A glutamate on one strand of an archaeal acylphosphatase lay at the centre of the site approached by this nanobody (VHH), with a loop tyrosine to one side and an asparagine to the other. Every structure and every change in binding described here was computed, and none was measured in the lab.

Target sequence: MVSKKIIVSGRVQGVFYRRFVYNYAIKLGLKGYVKNLVNGDVEIVVQGETSKINELIKECRKGPNGAYVENIELSEFEEKVFASFEIRY

Starting nanobody: DVQLQASGGGSVQAGGSLRLSCVASQNTYSFNGMGWYRQVPGSQRERVALIIGDRTFYAGSVEGRFTISRDNAKNSIYLQMNNLKPEDSAVYYCRAALGRLYWGQGTQVTVSS

Backbone model:
């Protein structure tokens, strides 16, 4: 089981980006959360199989209609067990 | 290595205008995006304006007052700030994205009532 932190920069708030991420994470069986950051970025913490996390990252680069992704930063996340995937407001 | 140099800050009275400039070390279309951010002491940097290709996006607090633009020949982006308010006082930073995020040094904007 692997945990990753994903920071997405660009036109990614106010464009249903968190809902887009949530839908894919549920489909892929991933746990964690997605939330908007004050600086305009989106933070995703994701936990599950590496191959499924990589699929999510691929979709995050695309984003939903109306989103424009400038950059994705990946880092390791300290282990905390998640029971579900949540949108945090 | 990407370098960004922001300038054009200063002091103005409320209702005034300023134009910030950011000169990049390479063509501005080579970046995945560029933008302006601002920070007041004790707070995180917040996005003010973003330019990606020919599309522009603004924070709600500055929409209608600020305009981001690009001059390809000068490797530059600008922020035209009109109808300035004391709340716009901050250090302004230029940012560019190309595989990672690059930041310029800040330029101080001070708006007095």
């Amino acid at each position: 089981m692997v945990s990753k932190k994903i920071i997405v920069s660009g036109r990614v708030q106010g464009v249903f980006y968190r809902r887009f991420v949530y839908n894919y994470a549920i489909k892929l069986g991933l746990k964690g959360y997605v939330k908007n950051l004050v600086n305009g970025d989106v933070e995703i913490v994701v936990q599950g199989e590496t191959s499924k996390i990589n699929e999510l990252i691929k979709e995050c680069r695309k984003g939903p209609n109306g989103a424009y992704v400038e950059n994705i930063e990946l880092s390791e996340f300290e282990e905390k067990v998640f029971a579900s995937f949540e949108i945090r407001y | 290595d990407v370098q960004l140099q922001a300038s054009g800050g200063g002091s103005v009275q409320a209702g005034g205008s300023l134009r910030l400039s950011c000169v990049a070390s390479q063509n501005t279309y080579s970046f995945n995006g560029m933008g302006w951010y601002r920070q007041v002491p004790g707070s995180q940097r917040e996005r003010v304006a973003l330019i990606i290709g020919d599309r522009t996006f603004y924070a709600g607090s500055v929409e209608g007052r600020f305009t981001i633009s690009r001059d390809n020949a000068k490797n530059s982006i600008y922020l035209q700030m009109n109808n300035l308010k004391p709340e716009d006082s901050a250090v302004y930073y230029c940012r560019a994205a190309l595989g990672r995020l690059y930041w310029g040094q800040g330029t101080q904007v001070t708006v007095s009532s």

Residues are numbered sequentially along each chain, not by an antibody scheme. At the start, the binder's Asn32, Met34, Arg95 and Ala97 gathered around that glutamate, Glu70. Its CDR2 lay against the target's Gly10, Arg11 and Tyr68, while framework Arg47 reached the target's Gly10 and Asp41. Each step edited the best design so far, called the parent.

The first step changed glycine 33 to phenylalanine in CDR1 and arginine 100 to lysine in CDR3, and predicted affinity fell sharply. The original residues had only grazed the target's Glu70 and Asn71, respectively, and the variant could not be placed reliably. A ring replacing glycine may crowd its neighbours or restrict the backbone, but the edits were not separated.

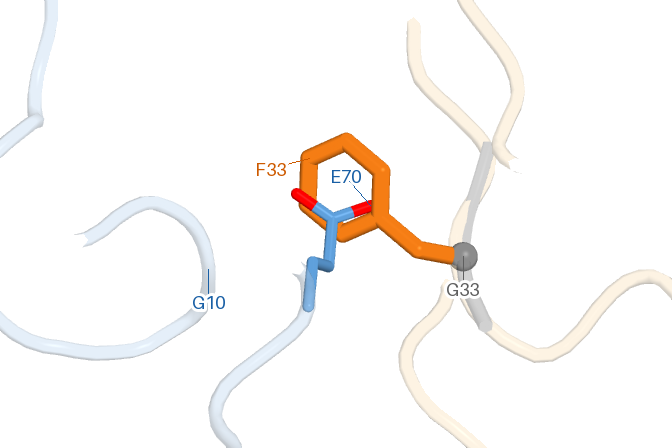
Glycine 33 to phenylalanine, overlaid on the parent's pose near target Gly10 and Glu70, with the old side chain gray, the new one orange and target residues blue. In every panel, a dashed line is a polar contact in that particular model; the discussion ignores those that don't recur across predictions.

With leucine 101 to lysine in CDR3, modelled binding was weaker than the parent's. Leucine had rested against the target's Asn71. Lysine formed a salt bridge with Asp41 instead, and the binder's Leu50 lost touch with target Arg11. An exposed charge pair apparently did not repay the lost packing.

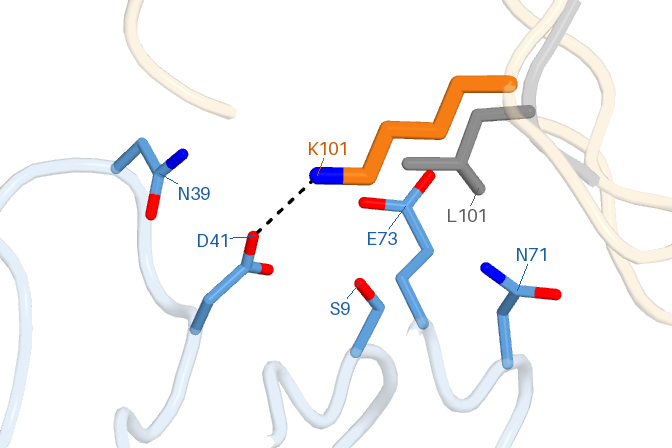
Leucine 101 to lysine, with target Asp41, Asn71 and Glu73.

Arginine 55 to lysine and phenylalanine 57 to tryptophan, both in CDR2, were predicted to make a better binder. Lysine kept arginine's packing against the target's Tyr68 but not its hydrogen bond, and tryptophan covered Arg11 and Tyr68 as phenylalanine had. The larger ring may have helped, though neither edit could be credited alone. Both were carried forward.

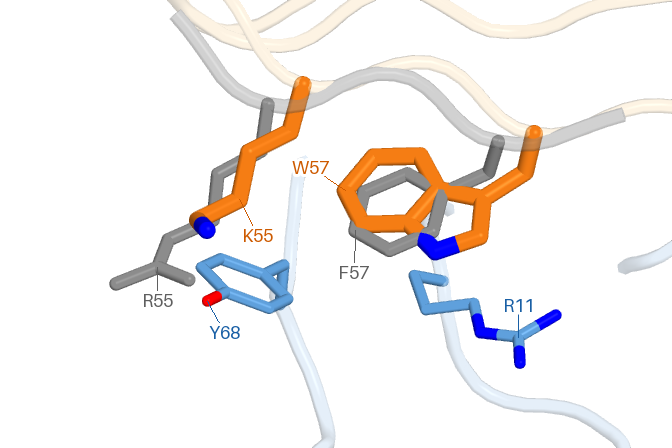
Arginine 55 to lysine and phenylalanine 57 to tryptophan, with target Arg11 and Tyr68.

For computed binding, lysine 55 to leucine with arginine 95 to asparagine was severely detrimental. Lys55 had lain against the target's Tyr68, and Arg95 in CDR3 had paired with Glu70. The variant had no dependable pose. Asparagine is short and neutral, so the lost salt bridge was a plausible cause, though leucine may have contributed.

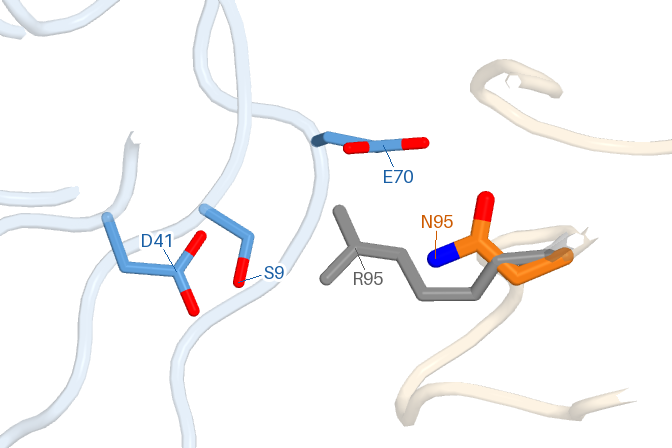
Arginine 95 to asparagine, overlaid on the parent's pose, with target Ser9, Asp41 and Glu70.

Tyrosine 29 to serine in CDR1, together with tryptophan 57 to phenylalanine, was predicted to destabilize the complex. Neither residue at 29 held a lasting contact, and phenylalanine still met the target's Arg11 and Tyr68. The binder's Asn32, however, lost both its hydrogen bond and its packing with target Glu70, suggesting an indirect effect on CDR1.

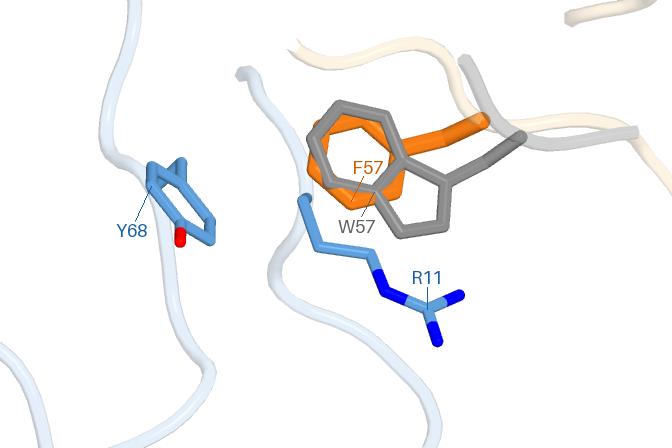
Tryptophan 57 to phenylalanine, with target Arg11 and Tyr68.

After asparagine 32 to threonine and methionine 34 to tyrosine in CDR1, predicted affinity stayed about the same. Threonine preserved the hydrogen bond to the backbone of target Glu70 but not the packing, and tyrosine, like methionine in this parent, only brushed that glutamate. The pair was tolerated but not kept.

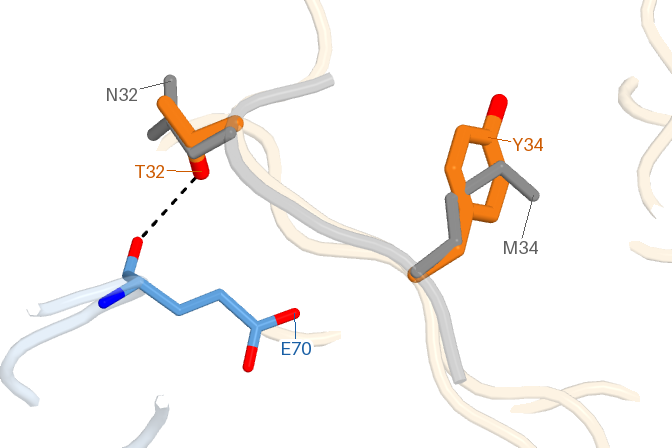
Asparagine 32 to threonine and methionine 34 to tyrosine, with target Glu70.

With arginine 95 to isoleucine alone, modelled binding was far weaker than the parent's. The salt bridge to the target's Glu70 was no longer possible, and no convincing pose emerged. A branched hydrocarbon cannot offset nearby carboxylates, so this position appeared to need arginine's charge, its reach or both.

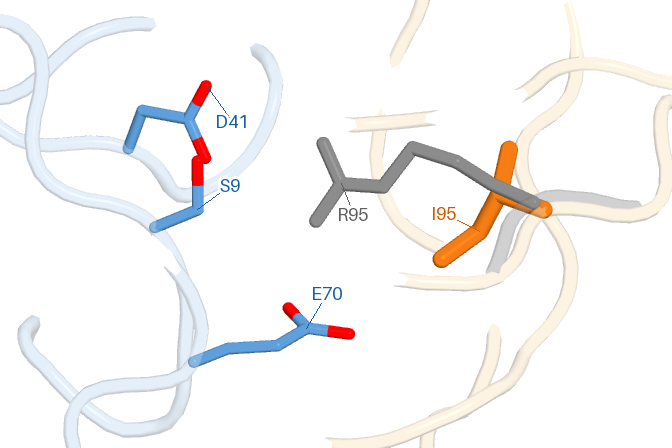
Arginine 95 to isoleucine, overlaid on the parent's pose, with target Ser9, Asp41 and Glu70.

Leucine 101 to asparagine was predicted to leave a poorer binder. Packing against the target's Asn71 became a hydrogen bond, and the backbone of binder Gly99 gained another to the same residue. As with lysine, polar contacts seemed a poor exchange for a hydrophobic side chain, perhaps because they must compete with water.

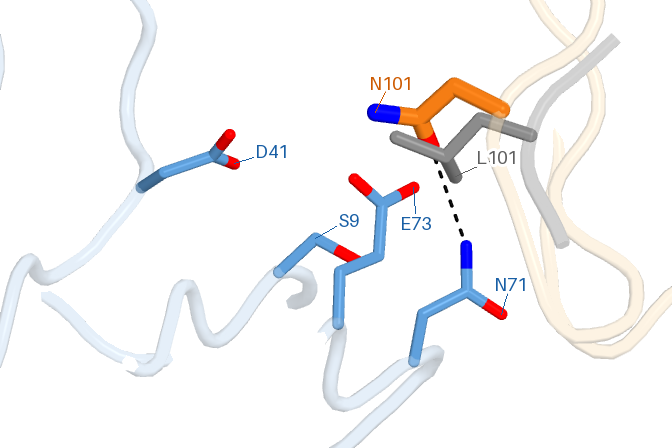
Leucine 101 to asparagine, with target Ser9, Asp41, Asn71 and Glu73.

For computed binding, tyrosine 29 to serine with leucine 98 to histidine in CDR3 was beneficial. Neither position touched the target consistently before or after, and the binder's Asn32 lost its hydrogen bond to the backbone of target Glu70. The contacts did not explain the gain. Both edits joined the parent.

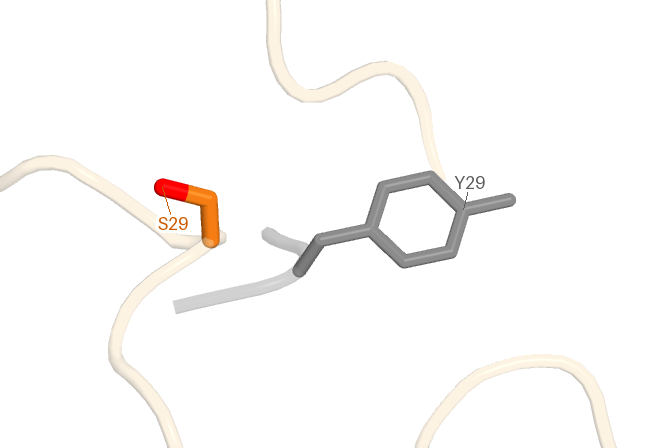
Tyrosine 29 to serine, with no target residue close enough to be drawn.

Isoleucine 52 to valine in CDR2 was predicted to be strongly destabilizing. Isoleucine had leaned on the target's Tyr68, and with just one carbon removed the binder no longer settled into a trustworthy pose. The position probably needed enough bulk to reach that ring.

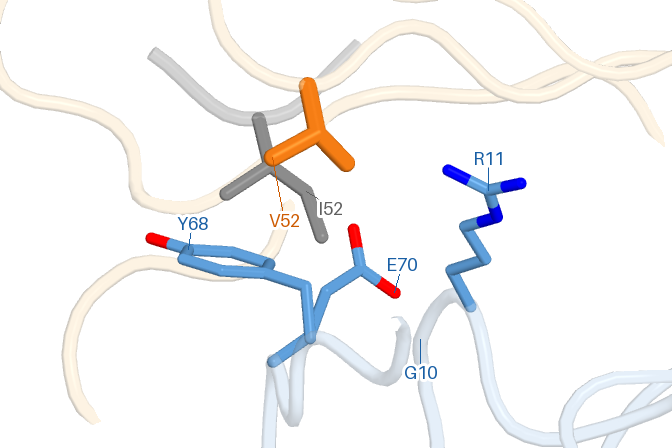
Isoleucine 52 to valine, with target Gly10, Arg11, Tyr68 and Glu70.

When leucine 50 to valine in CDR2 was combined with arginine 95 to asparagine, predicted affinity dropped steeply. In this parent, Leu50 covered the target's Gly10 and Arg11, and Arg95 bridged both Asp41 and Glu70. The variant's placement was uncertain. Removing Arg95 could have been enough, so little was learned about valine at 50.

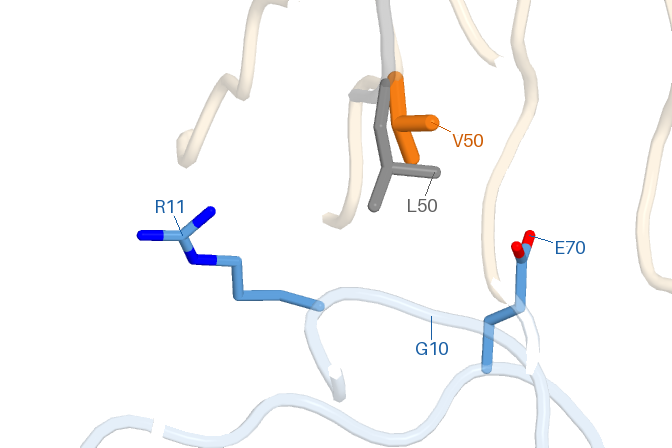
Leucine 50 to valine, overlaid on the parent's pose, with target Gly10, Arg11 and Glu70.

With leucine 101 to phenylalanine, modelled binding was stronger than the parent's. Where leucine had packed only against the target's Asn71, phenylalanine also reached Ile7, Ser9 and Glu73, and its backbone hydrogen-bonded to Glu73. The binder's Asn32 and Ala97 gained contacts with Asn71, and Met34 a backbone hydrogen bond to Glu70, although Leu50 left target Arg11. A broad, nonpolar ring seemed to span these strands as leucine, lysine and asparagine had not. The edit was kept.

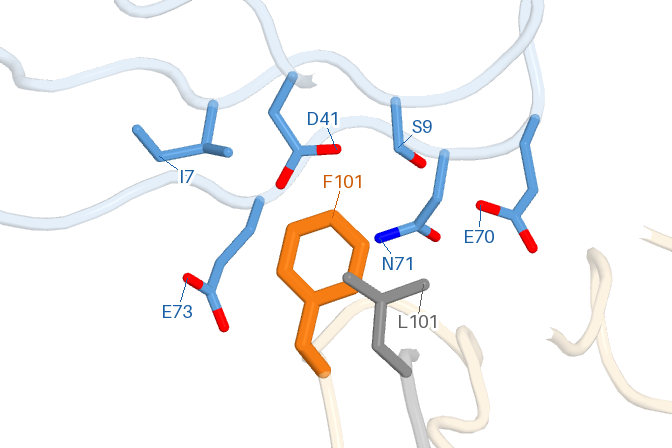
Leucine 101 to phenylalanine, with target Ile7, Ser9, Asn71 and Glu73.

Arginine 100 to lysine was predicted to leave binding essentially unchanged, and was not kept. Both side chains merely skimmed the target's Asn71 and Glu73, and the charge was conserved. In hindsight, this pointed to phenylalanine 33 as the likelier problem in the first step, though the parent differed.

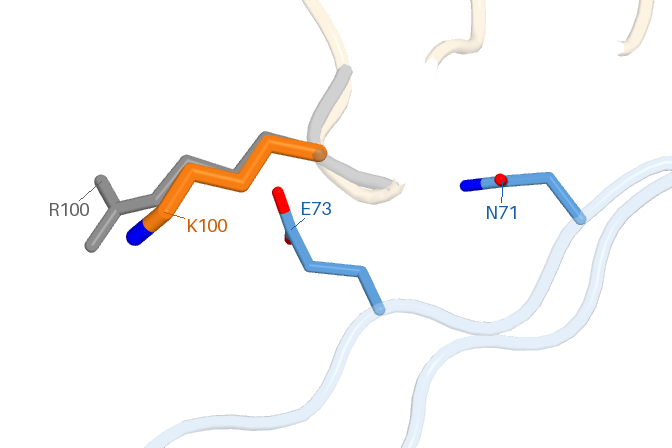
Arginine 100 to lysine, with target Asn71 and Glu73.

For computed binding, tryptophan 57 to phenylalanine alone was neutral. Either ring lay against the target's Arg11 and Tyr68, so tryptophan's extra size appeared to matter little in this parent. Tryptophan stayed.

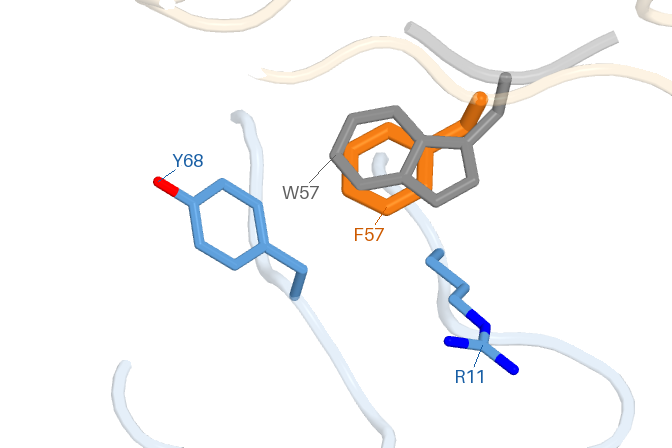
Tryptophan 57 to phenylalanine, with target Arg11 and Tyr68.

Tryptophan 57 to phenylalanine with phenylalanine 101 to leucine was predicted to destabilize the complex greatly. Position 57 kept its contacts, but leucine held only the target's Asn71, giving up Ile7, Ser9 and Glu73. The binder's Asn32 and Met34 lost their hydrogen bonds, and its Tyr37 left target Asn39, while Leu50 regained target Arg11. Since the edit at 57 had been neutral alone, the loss most likely came from position 101.

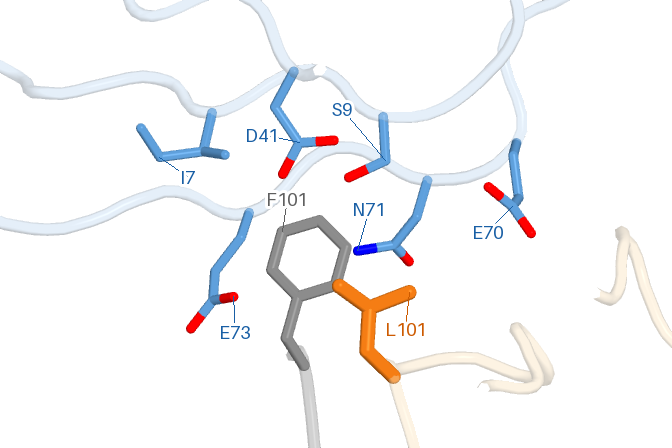
Phenylalanine 101 to leucine, with target Ile7, Ser9, Asn71 and Glu73.

With isoleucine 52 to tryptophan, predicted affinity rose. Isoleucine had by now been touching the target's Tyr68 and Glu70, and tryptophan extended this to Gly10 and Arg11. The binder's Leu50 gained packing against Glu70, while Trp57 lost Arg11 and Tyr68, and Arg95 lost its salt bridge to Glu70. The large ring apparently took over the surface Trp57 had covered, and the preference for bulk agreed with the valine result. The edit was carried forward.

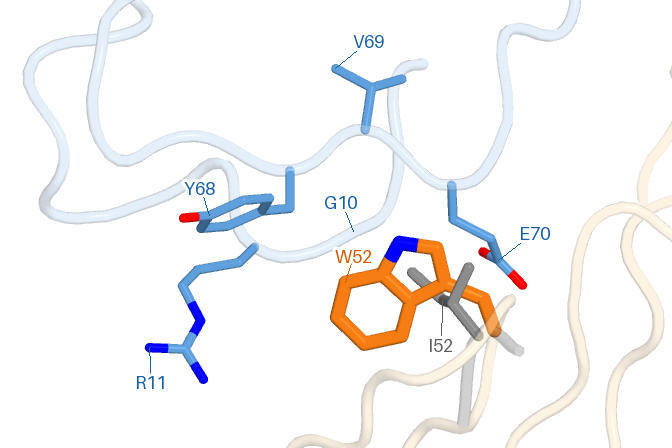
Isoleucine 52 to tryptophan, with target Gly10, Arg11, Tyr68 and Glu70.

With phenylalanine 101 to leucine alone, modelled binding was far weaker than the parent's. Phenylalanine had spanned the target's Ile7, Ser9, Asn71 and Glu73, and the leucine variant found no reliable pose. Trp52 apparently could not make up for the missing ring.

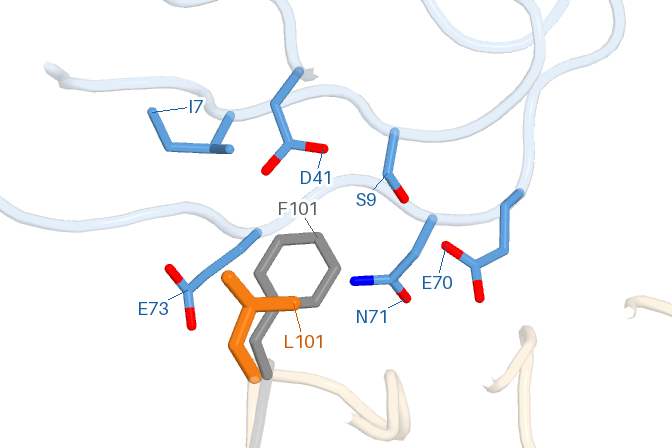
Phenylalanine 101 to leucine, overlaid on the parent's pose, with target Ile7, Ser9, Asn71 and Glu73.

The best design carried Ser29, Trp52, Lys55, Trp57, His98 and Phe101. Its interface was modelled with confidence, and it was predicted to bind far better than the starting nanobody.

Final nanobody: DVQLQASGGGSVQAGGSLRLSCVASQNTSSFNGMGWYRQVPGSQRERVALIWGDKTWYAGSVEGRFTISRDNAKNSIYLQMNNLKPEDSAVYYCRAAHGRFYWGQGTQVTVSS

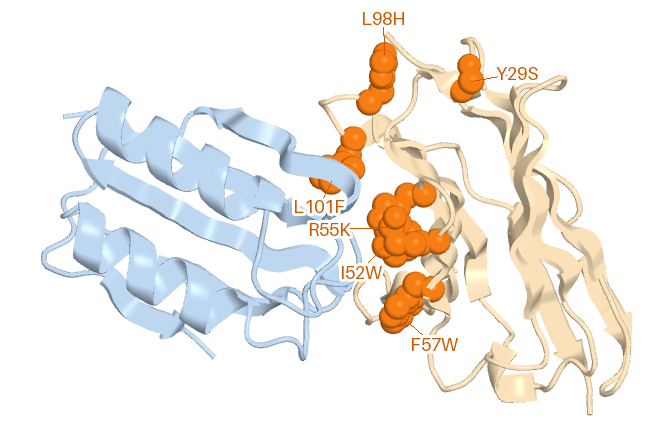
The final complex, with the target pale blue, the binder pale orange and the side chains that differ from the start as orange spheres.

Overall, the predictions favored large aromatic side chains on either side of the target's Glu70: phenylalanine at binder position 101, across Ile7, Ser9, Asn71 and Glu73, and tryptophan at 52, across Gly10, Arg11, Tyr68 and Glu70. They also favored arginine at 95, which finally paired with target Asp41; every variant lacking it fared far worse. In support, the binder's Asn32, Met34 and Gly99 hydrogen-bonded to the target's Glu70 and Asn71, Arg47 to the Gly10 backbone, and Lys55 packed against Tyr68.

Conservative swaps at binder positions 57 and 100 were tolerated when tried alone, and the contributions of Ser29 and His98 remained unexplained. The predictions argued against shrinking 52, neutralizing 95, placing a smaller or polar residue at 101 and, less certainly, adding bulk at 33. On this surface, broader packing was favored over an extra hydrogen bond or salt bridge gained at its expense.